The target is an SRPBCC family protein from Hyphomicrobiales.

Target sequence: MPEDSLEVAVDASLTPEACFKRFTEGMTGWWPKAYTWSGEALVKISITPKVGGPCSEIGPHGFRSDFGRVLAVHPGKSVRFTWQISMKREPVPDPAMASRVDVRFSEIDADTTRVVLIHSAFANHGEGFEAYRDAMASEQGWPLILDCFNAPA

Starting minibinder sequence: HLSASELKEKIEEKKEQFNEILEILKEVLSDEEIEILKSAQDNSDKDALKKALEEGKKSVSDDEDAAKKLKHFSNFLIHLFAEIAYLRKQLAKQ

Here is the predicted structure of the unmutated complex.
Amino acid sequence: MPEDSLEVAVDASLTPEACFKRFTEGMTGWWPKAYTWSGEALVKISITPKVGGPCSEIGPHGFRSDFGRVLAVHPGKSVRFTWQISMKREPVPDPAMASRVDVRFSEIDADTTRVVLIHSAFANHGEGFEAYRDAMASEQGWPLILDCFNAPA
Amino acid sequence: HLSASELKEKIEEKKEQFNEILEILKEVLSDEEIEILKSAQDNSDKDALKKALEEGKKSVSDDEDAAKKLKHFSNFLIHLFAEIAYLRKQLAKQ
């Protein structure tokens, strides 16, 4: 498997359909505000669950900042989107220079879903991508973000 | 893949949003500071934009509400600048 990727998983006490909706349309409820361009001014952040749909945050006055585009979607089961944020936390409008995130939701038990996130194609960000991948795999990266996803309401 | 006319339309939409943010920032920045930001966008000068935003941050550092407003909208200006630059490159390939 590519050294150009990372994988993180959590087990959530939700159905696959609920996890999918929480991860995409419900993103505002769990995504850490410090990990957004808007910060404490964030109004909304979401992943629009259709092919071509924007991954975006909304700030005051309705201004929208896109951080990706949805490439594939299987409702309740998986979503794939571009990660259009550079290692300097700047926007990457050119999707050819973006990495990719794949999220899968698999039922383990009647009330438990495994959420697996794979972030790949870091090399598209250019030189220094290994440090970017390692930072996102570290305890301050995707593991922290998914702990927020899995936090009690 | 957008047509040339679609690309031009999107560029103008993004430029309009950029200018709307400049109007908001007139509450906390001088007319000269606003003109420098507008010129940076008109000239596609990223270094000038970033320099002007840093100077603006210094000019409002004693006013907590102004500093928060500038910090927030600076991120939108940077985002819009990057999108416009990309769309202009796509248009030039037509």

All structures, and all judgments of whether a substitution strengthens, weakens or preserves binding, are computed rather than measured.

In the first round, the predicted effect of I24L with F73V is to leave target engagement comparable to that of the baseline, the best design so far and here the starting sequence. On binder helix 1, Leu24 keeps the contact with target His61 and adds target Phe63. On helix 4, Val73 loses the packing of Phe73 against both residues. The changes may offset each other, and neither is retained.

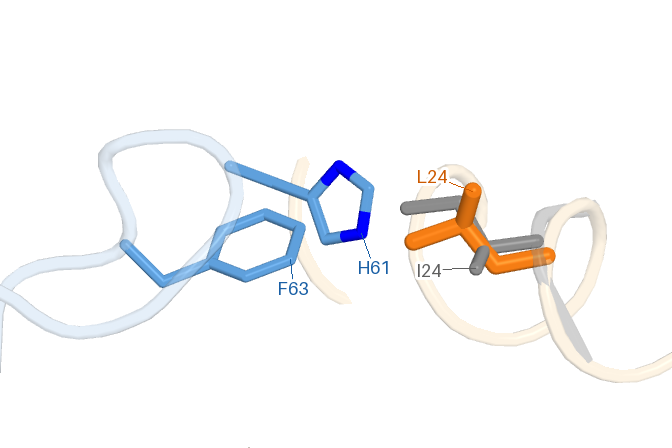
I24L beside target His61 and Phe63, with the old side chain in gray, the new one in orange and target residues in blue. Dashes in these pictures mark polar contacts in a single prediction; the text goes by what most predictions agree on, which may be fewer bonds.

The H72F variant is predicted to bind the target about as well as the baseline. Binder His72 rests against target Ala41 and Pro60, whereas Phe72 meets only Ala41. A more hydrophobic ring appears to offer no advantage here, and His72 stays.

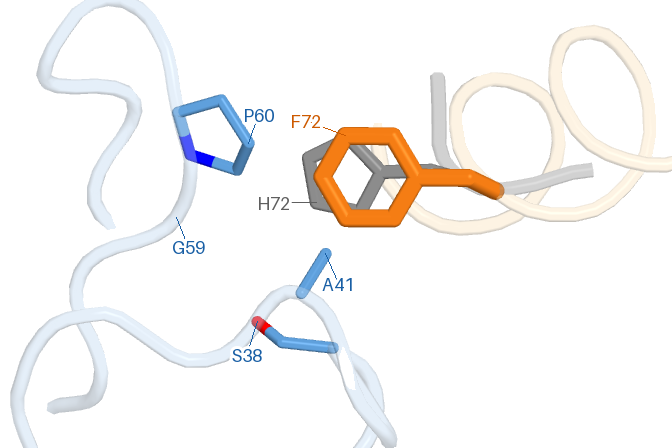
H72F with target Ser38, Ala41, Gly59 and Pro60.

In comparison to the baseline, the binder carrying K50M shows essentially no change in predicted affinity. Lys50, on binder helix 3, forms a salt bridge with target Glu90, while methionine makes no lasting contact. The ion pair thus seems dispensable, perhaps because water competes for both charges. The substitution is not kept.

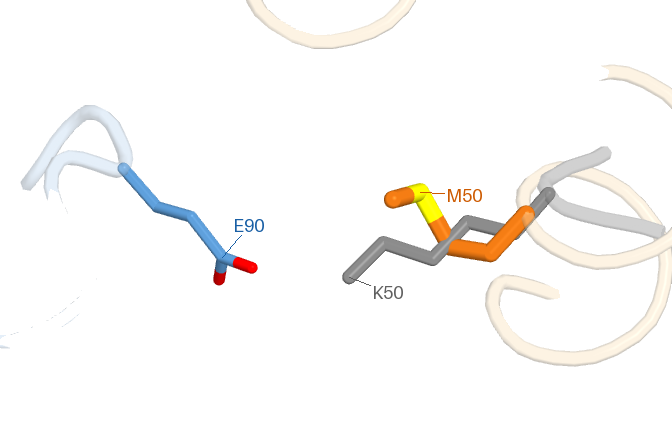
K50M near target Glu90.

Introducing K46I into the binder preserves its computed affinity. Lys46, one helical turn from position 50, also pairs with target Glu90, and isoleucine gives up that interaction without forming another. Neither lysine appears essential individually, and the baseline is unchanged.

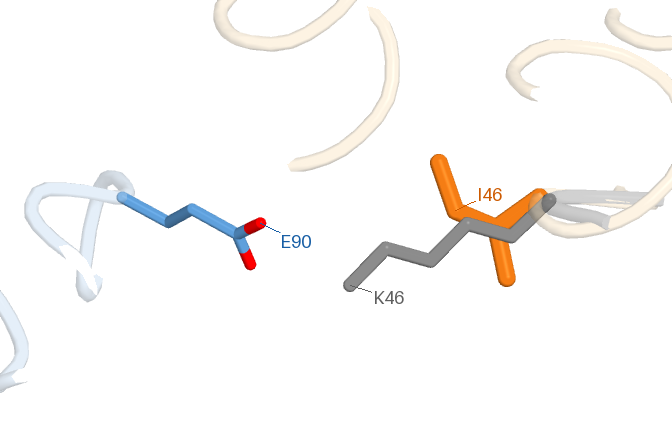
K46I near target Glu90.

The variant combining H72M and E83I is expected to bind as well as the baseline. Binder Met72 reproduces the histidine's packing against target Ala41 and Pro60. Binder Ile83 removes a negative charge close to target Asp66 but only grazes target Pro93. Relieving that likely repulsion brings no evident benefit in this pair, which is set aside.

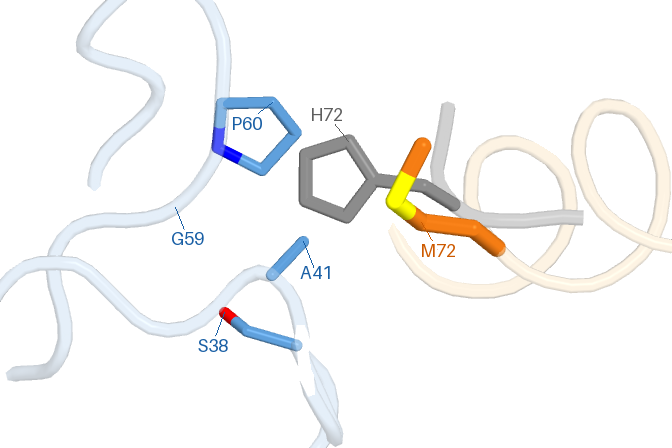
H72M with target Ser38, Ala41, Gly59 and Pro60.

With F76Y and Y86F, modelled target engagement is comparable to the baseline. Binder Tyr76 stays against target Phe63 and hydrogen bonds to the backbone of target Gly59, where phenylalanine simply packed. The cost of removing water from the hydroxyl may cancel the value of that bond. Binder Phe86 covers target Pro93 and Asp94 as tyrosine did. Neither substitution is adopted.

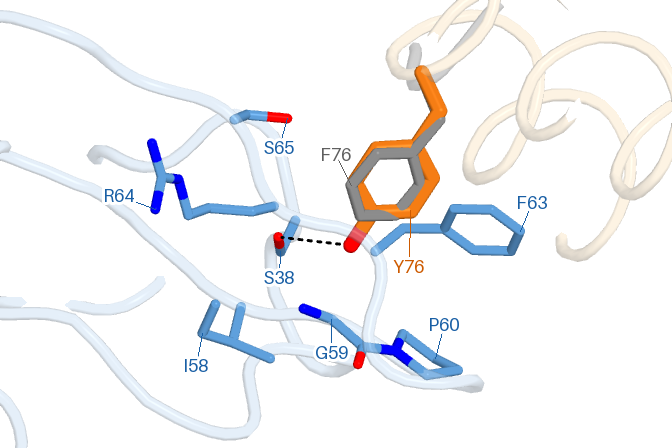
F76Y among target residues including Gly59, Phe63, Arg64 and Ser65.

The variant with H79Y and A82F is predicted to bind the target far better than the baseline. Binder Tyr79 keeps the histidine's contacts with target Trp37, Ser65, Asp66 and Pro91, including a hydrogen bond to the Asp66 backbone. One turn along helix 4, Ala82 reached only target Pro93, whereas Phe82 spans Glu90, Pro91 and Pro93 of the same loop. Proline rings offer good packing surfaces for aromatic side chains, so this wider coverage plausibly contributes, although the round does not separate the substitutions. The gain comes despite loss of the salt bridge between binder Lys46 and target Glu90. Both substitutions enter the baseline.

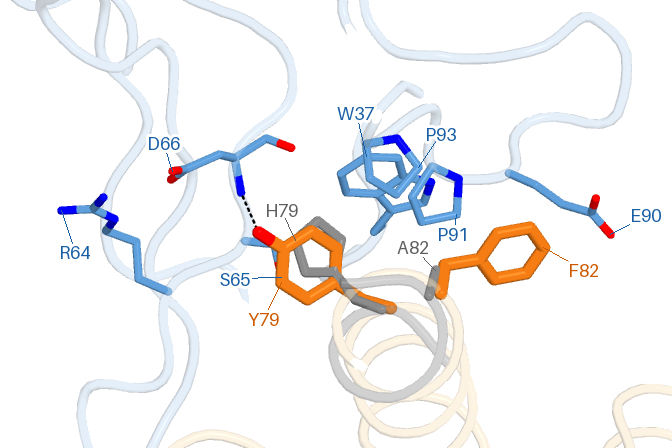
H79Y and A82F with target residues including Trp37, Asp66, Glu90, Pro91 and Pro93.

Compared with this new baseline, the binder carrying F76E shows a loss of predicted affinity. Glu76 still touches target Phe63, which gains contacts from binder Tyr79 and Leu80 but loses binder Phe73. The likely cost is the replacement of an aromatic pairing with a charge against a nonpolar ring. Phe76 is retained.

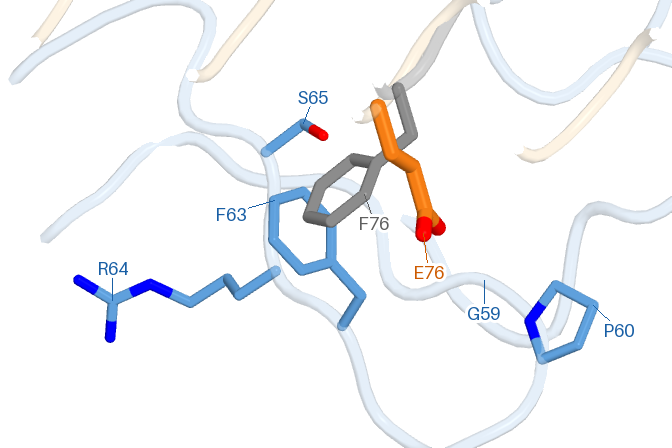
F76E with target Gly59, Pro60, Phe63, Arg64 and Ser65.

Introducing F76D into the binder lowers its computed affinity, and the substitution is discarded. Asp76 contacts target Phe63 as phenylalanine did, so the contacts alone do not explain the decline. Together, the two acidic variants suggest that a carboxylate is poorly accommodated against this target strand at either side-chain length.

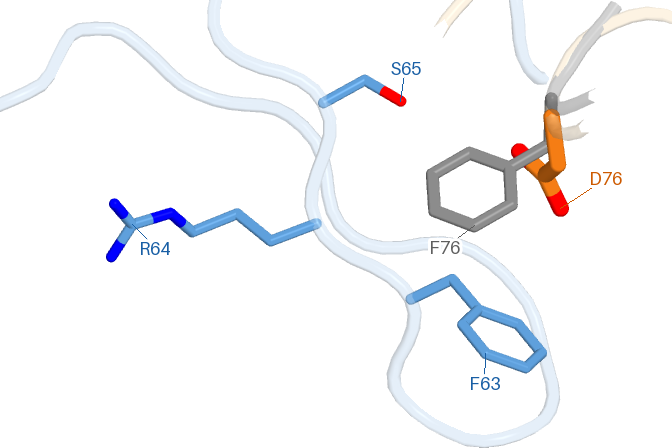
F76D with target Phe63, Arg64 and Ser65.

The E83F variant is expected to bind as tightly as the baseline. Binder Glu83 only brushes target Pro93, while Phe83 lies against both Pro91 and Pro93. Elsewhere, binder His72 loses contact with target Pro60. Further packing on the proline loop yields no apparent net gain, and Glu83 stays.

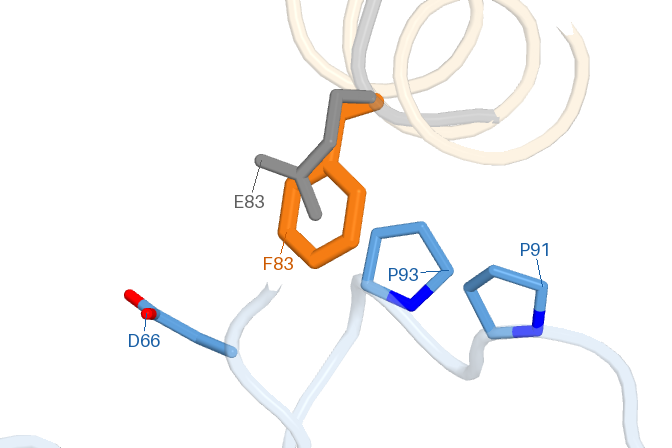
E83F with target Asp66, Pro91 and Pro93.

The predicted effect of K50Y is improved target engagement relative to the baseline. Binder Tyr50 replaces the lysine's salt bridge to target Glu90 with a hydrogen bond and packing against the same residue. Binder Lys46 also regains its salt bridge to Glu90, while binder His72 loses target Pro60. Since methionine at position 50 made no difference in the starting design, the benefit may come from pairing a ring with a hydrogen-bond donor, more than from removing the lysine. K50Y is carried forward.

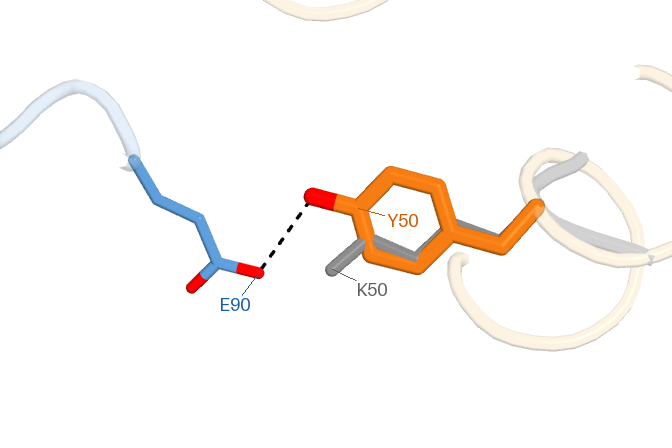
K50Y near target Glu90.

The variant with D47K and Y86W is predicted to bind about as well as the updated baseline. Binder position 47 makes no sustained target contact with either charge. Binder Trp86 meets the same target residues as tyrosine, Pro93 and Asp94, so the larger ring finds no new partner. The pair is not retained.

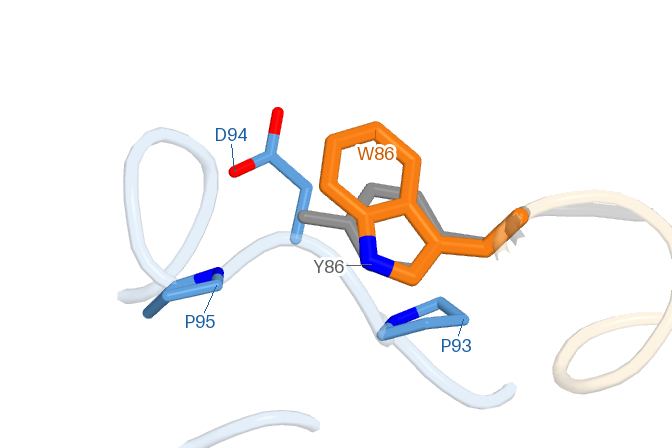
Y86W with target Pro93, Asp94 and Pro95.

In comparison to the baseline, the binder carrying F73M and F82W shows no appreciable change in modelled affinity. Trp82 covers target Glu90, Pro91 and Pro93, as phenylalanine did. Met73 keeps target Pro60 and His61 but loses Phe63, which also exchanges binder Gln17 for Ile24 as a neighbor. The salt bridge from binder Lys46 to target Glu90 disappears. The interface seems to absorb these shifts, and the baseline stands.

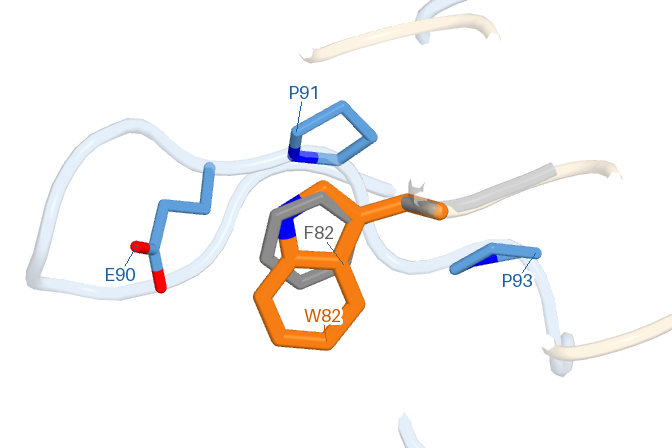
F82W with target Glu90, Pro91 and Pro93.

Introducing E83N into the binder maintains its predicted affinity. The neutral Asn83 settles against target Pro93, which glutamate only skims. As with isoleucine and phenylalanine here, removing the charge brings no evident benefit, and Glu83 remains.

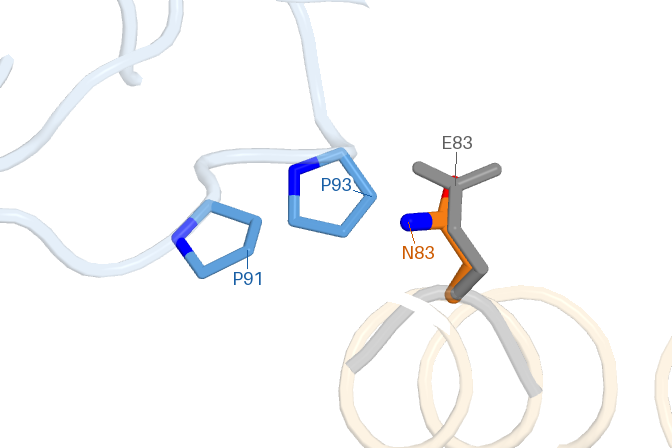
E83N with target Pro91 and Pro93.

The variant combining Q17M and Y50N is expected to bind less tightly than the baseline. Binder Met17 preserves the glutamine's contact with target Phe63, but binder Asn50 loses both the hydrogen bond and the packing with target Glu90. Asparagine is probably too short to reach, although a cost from Q17M cannot be excluded. Both substitutions are dropped.

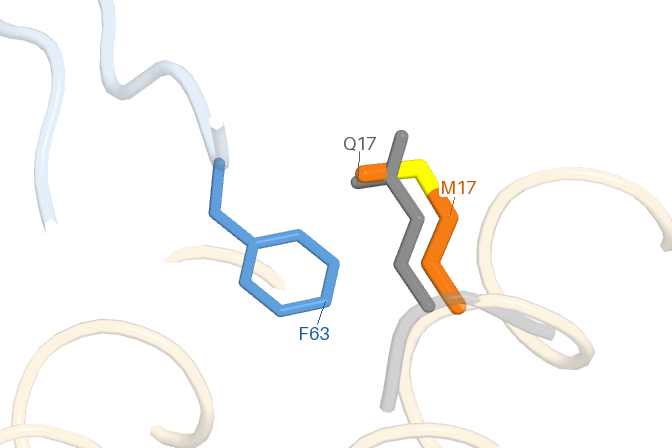
Q17M beside target Phe63.

With Y79N and F82I, computed target engagement is comparable to the baseline. Binder Asn79 keeps target Trp37 and Pro91 and hydrogen bonds to Ser65, giving up Asp66. Binder Ile82 still spans target Glu90, Pro91 and Pro93. Elsewhere, binder Phe76 gains target Ser38, and binder Tyr50 no longer packs against Glu90. Aromatic rings at positions 79 and 82 therefore appear optional when hydrogen bonding and loop coverage persist. The baseline is kept.

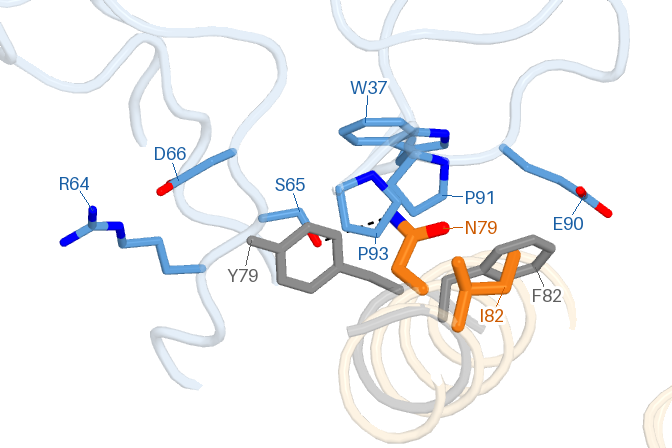
Y79N and F82I with target residues including Trp37, Ser65, Asp66, Glu90, Pro91 and Pro93.

The best design overall carries K50Y, H79Y and A82F. It is predicted to bind far better than the starting design, and its interface is modelled with confidence.

Final sequence: HLSASELKEKIEEKKEQFNEILEILKEVLSDEEIEILKSAQDNSDKDALYKALEEGKKSVSDDEDAAKKLKHFSNFLIYLFFEIAYLRKQLAKQ

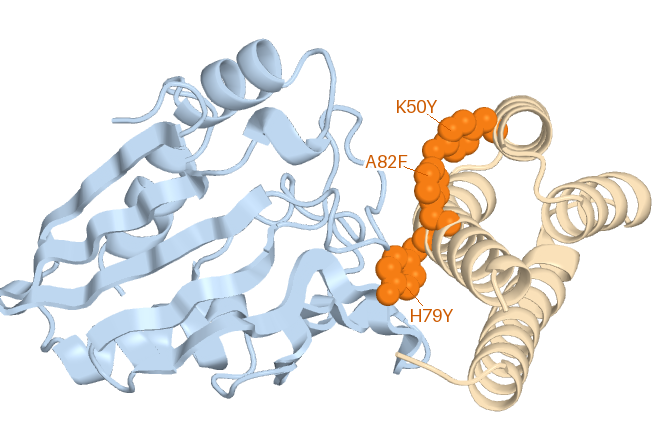
The final complex, with the target in pale blue, the binder in pale orange and the side chains changed by K50Y, H79Y and A82F as orange spheres.

For this target, the predictions favor an interface carried by binder helix 4. Position 82 appears to suit a hydrophobic side chain large enough to cover target Glu90, Pro91 and Pro93, and position 79 one that packs against target Trp37 and Pro91 while forming a hydrogen bond. Phenylalanine and tyrosine, respectively, fill these roles, though their shares of the gain are unresolved. An aromatic residue is favored at binder position 76, against target Phe63, which binder Gln17, Glu20, Ile21 and Phe73 also contact. On helix 3, tyrosine at position 50 is the preferred partner for target Glu90.

The predictions argue against acidic residues at binder position 76 and, less certainly, a short side chain at position 50. Binder positions 24, 46, 47, 72, 73, 83 and 86 tolerate the substitutions tried, several only in pairs, without a predicted gain.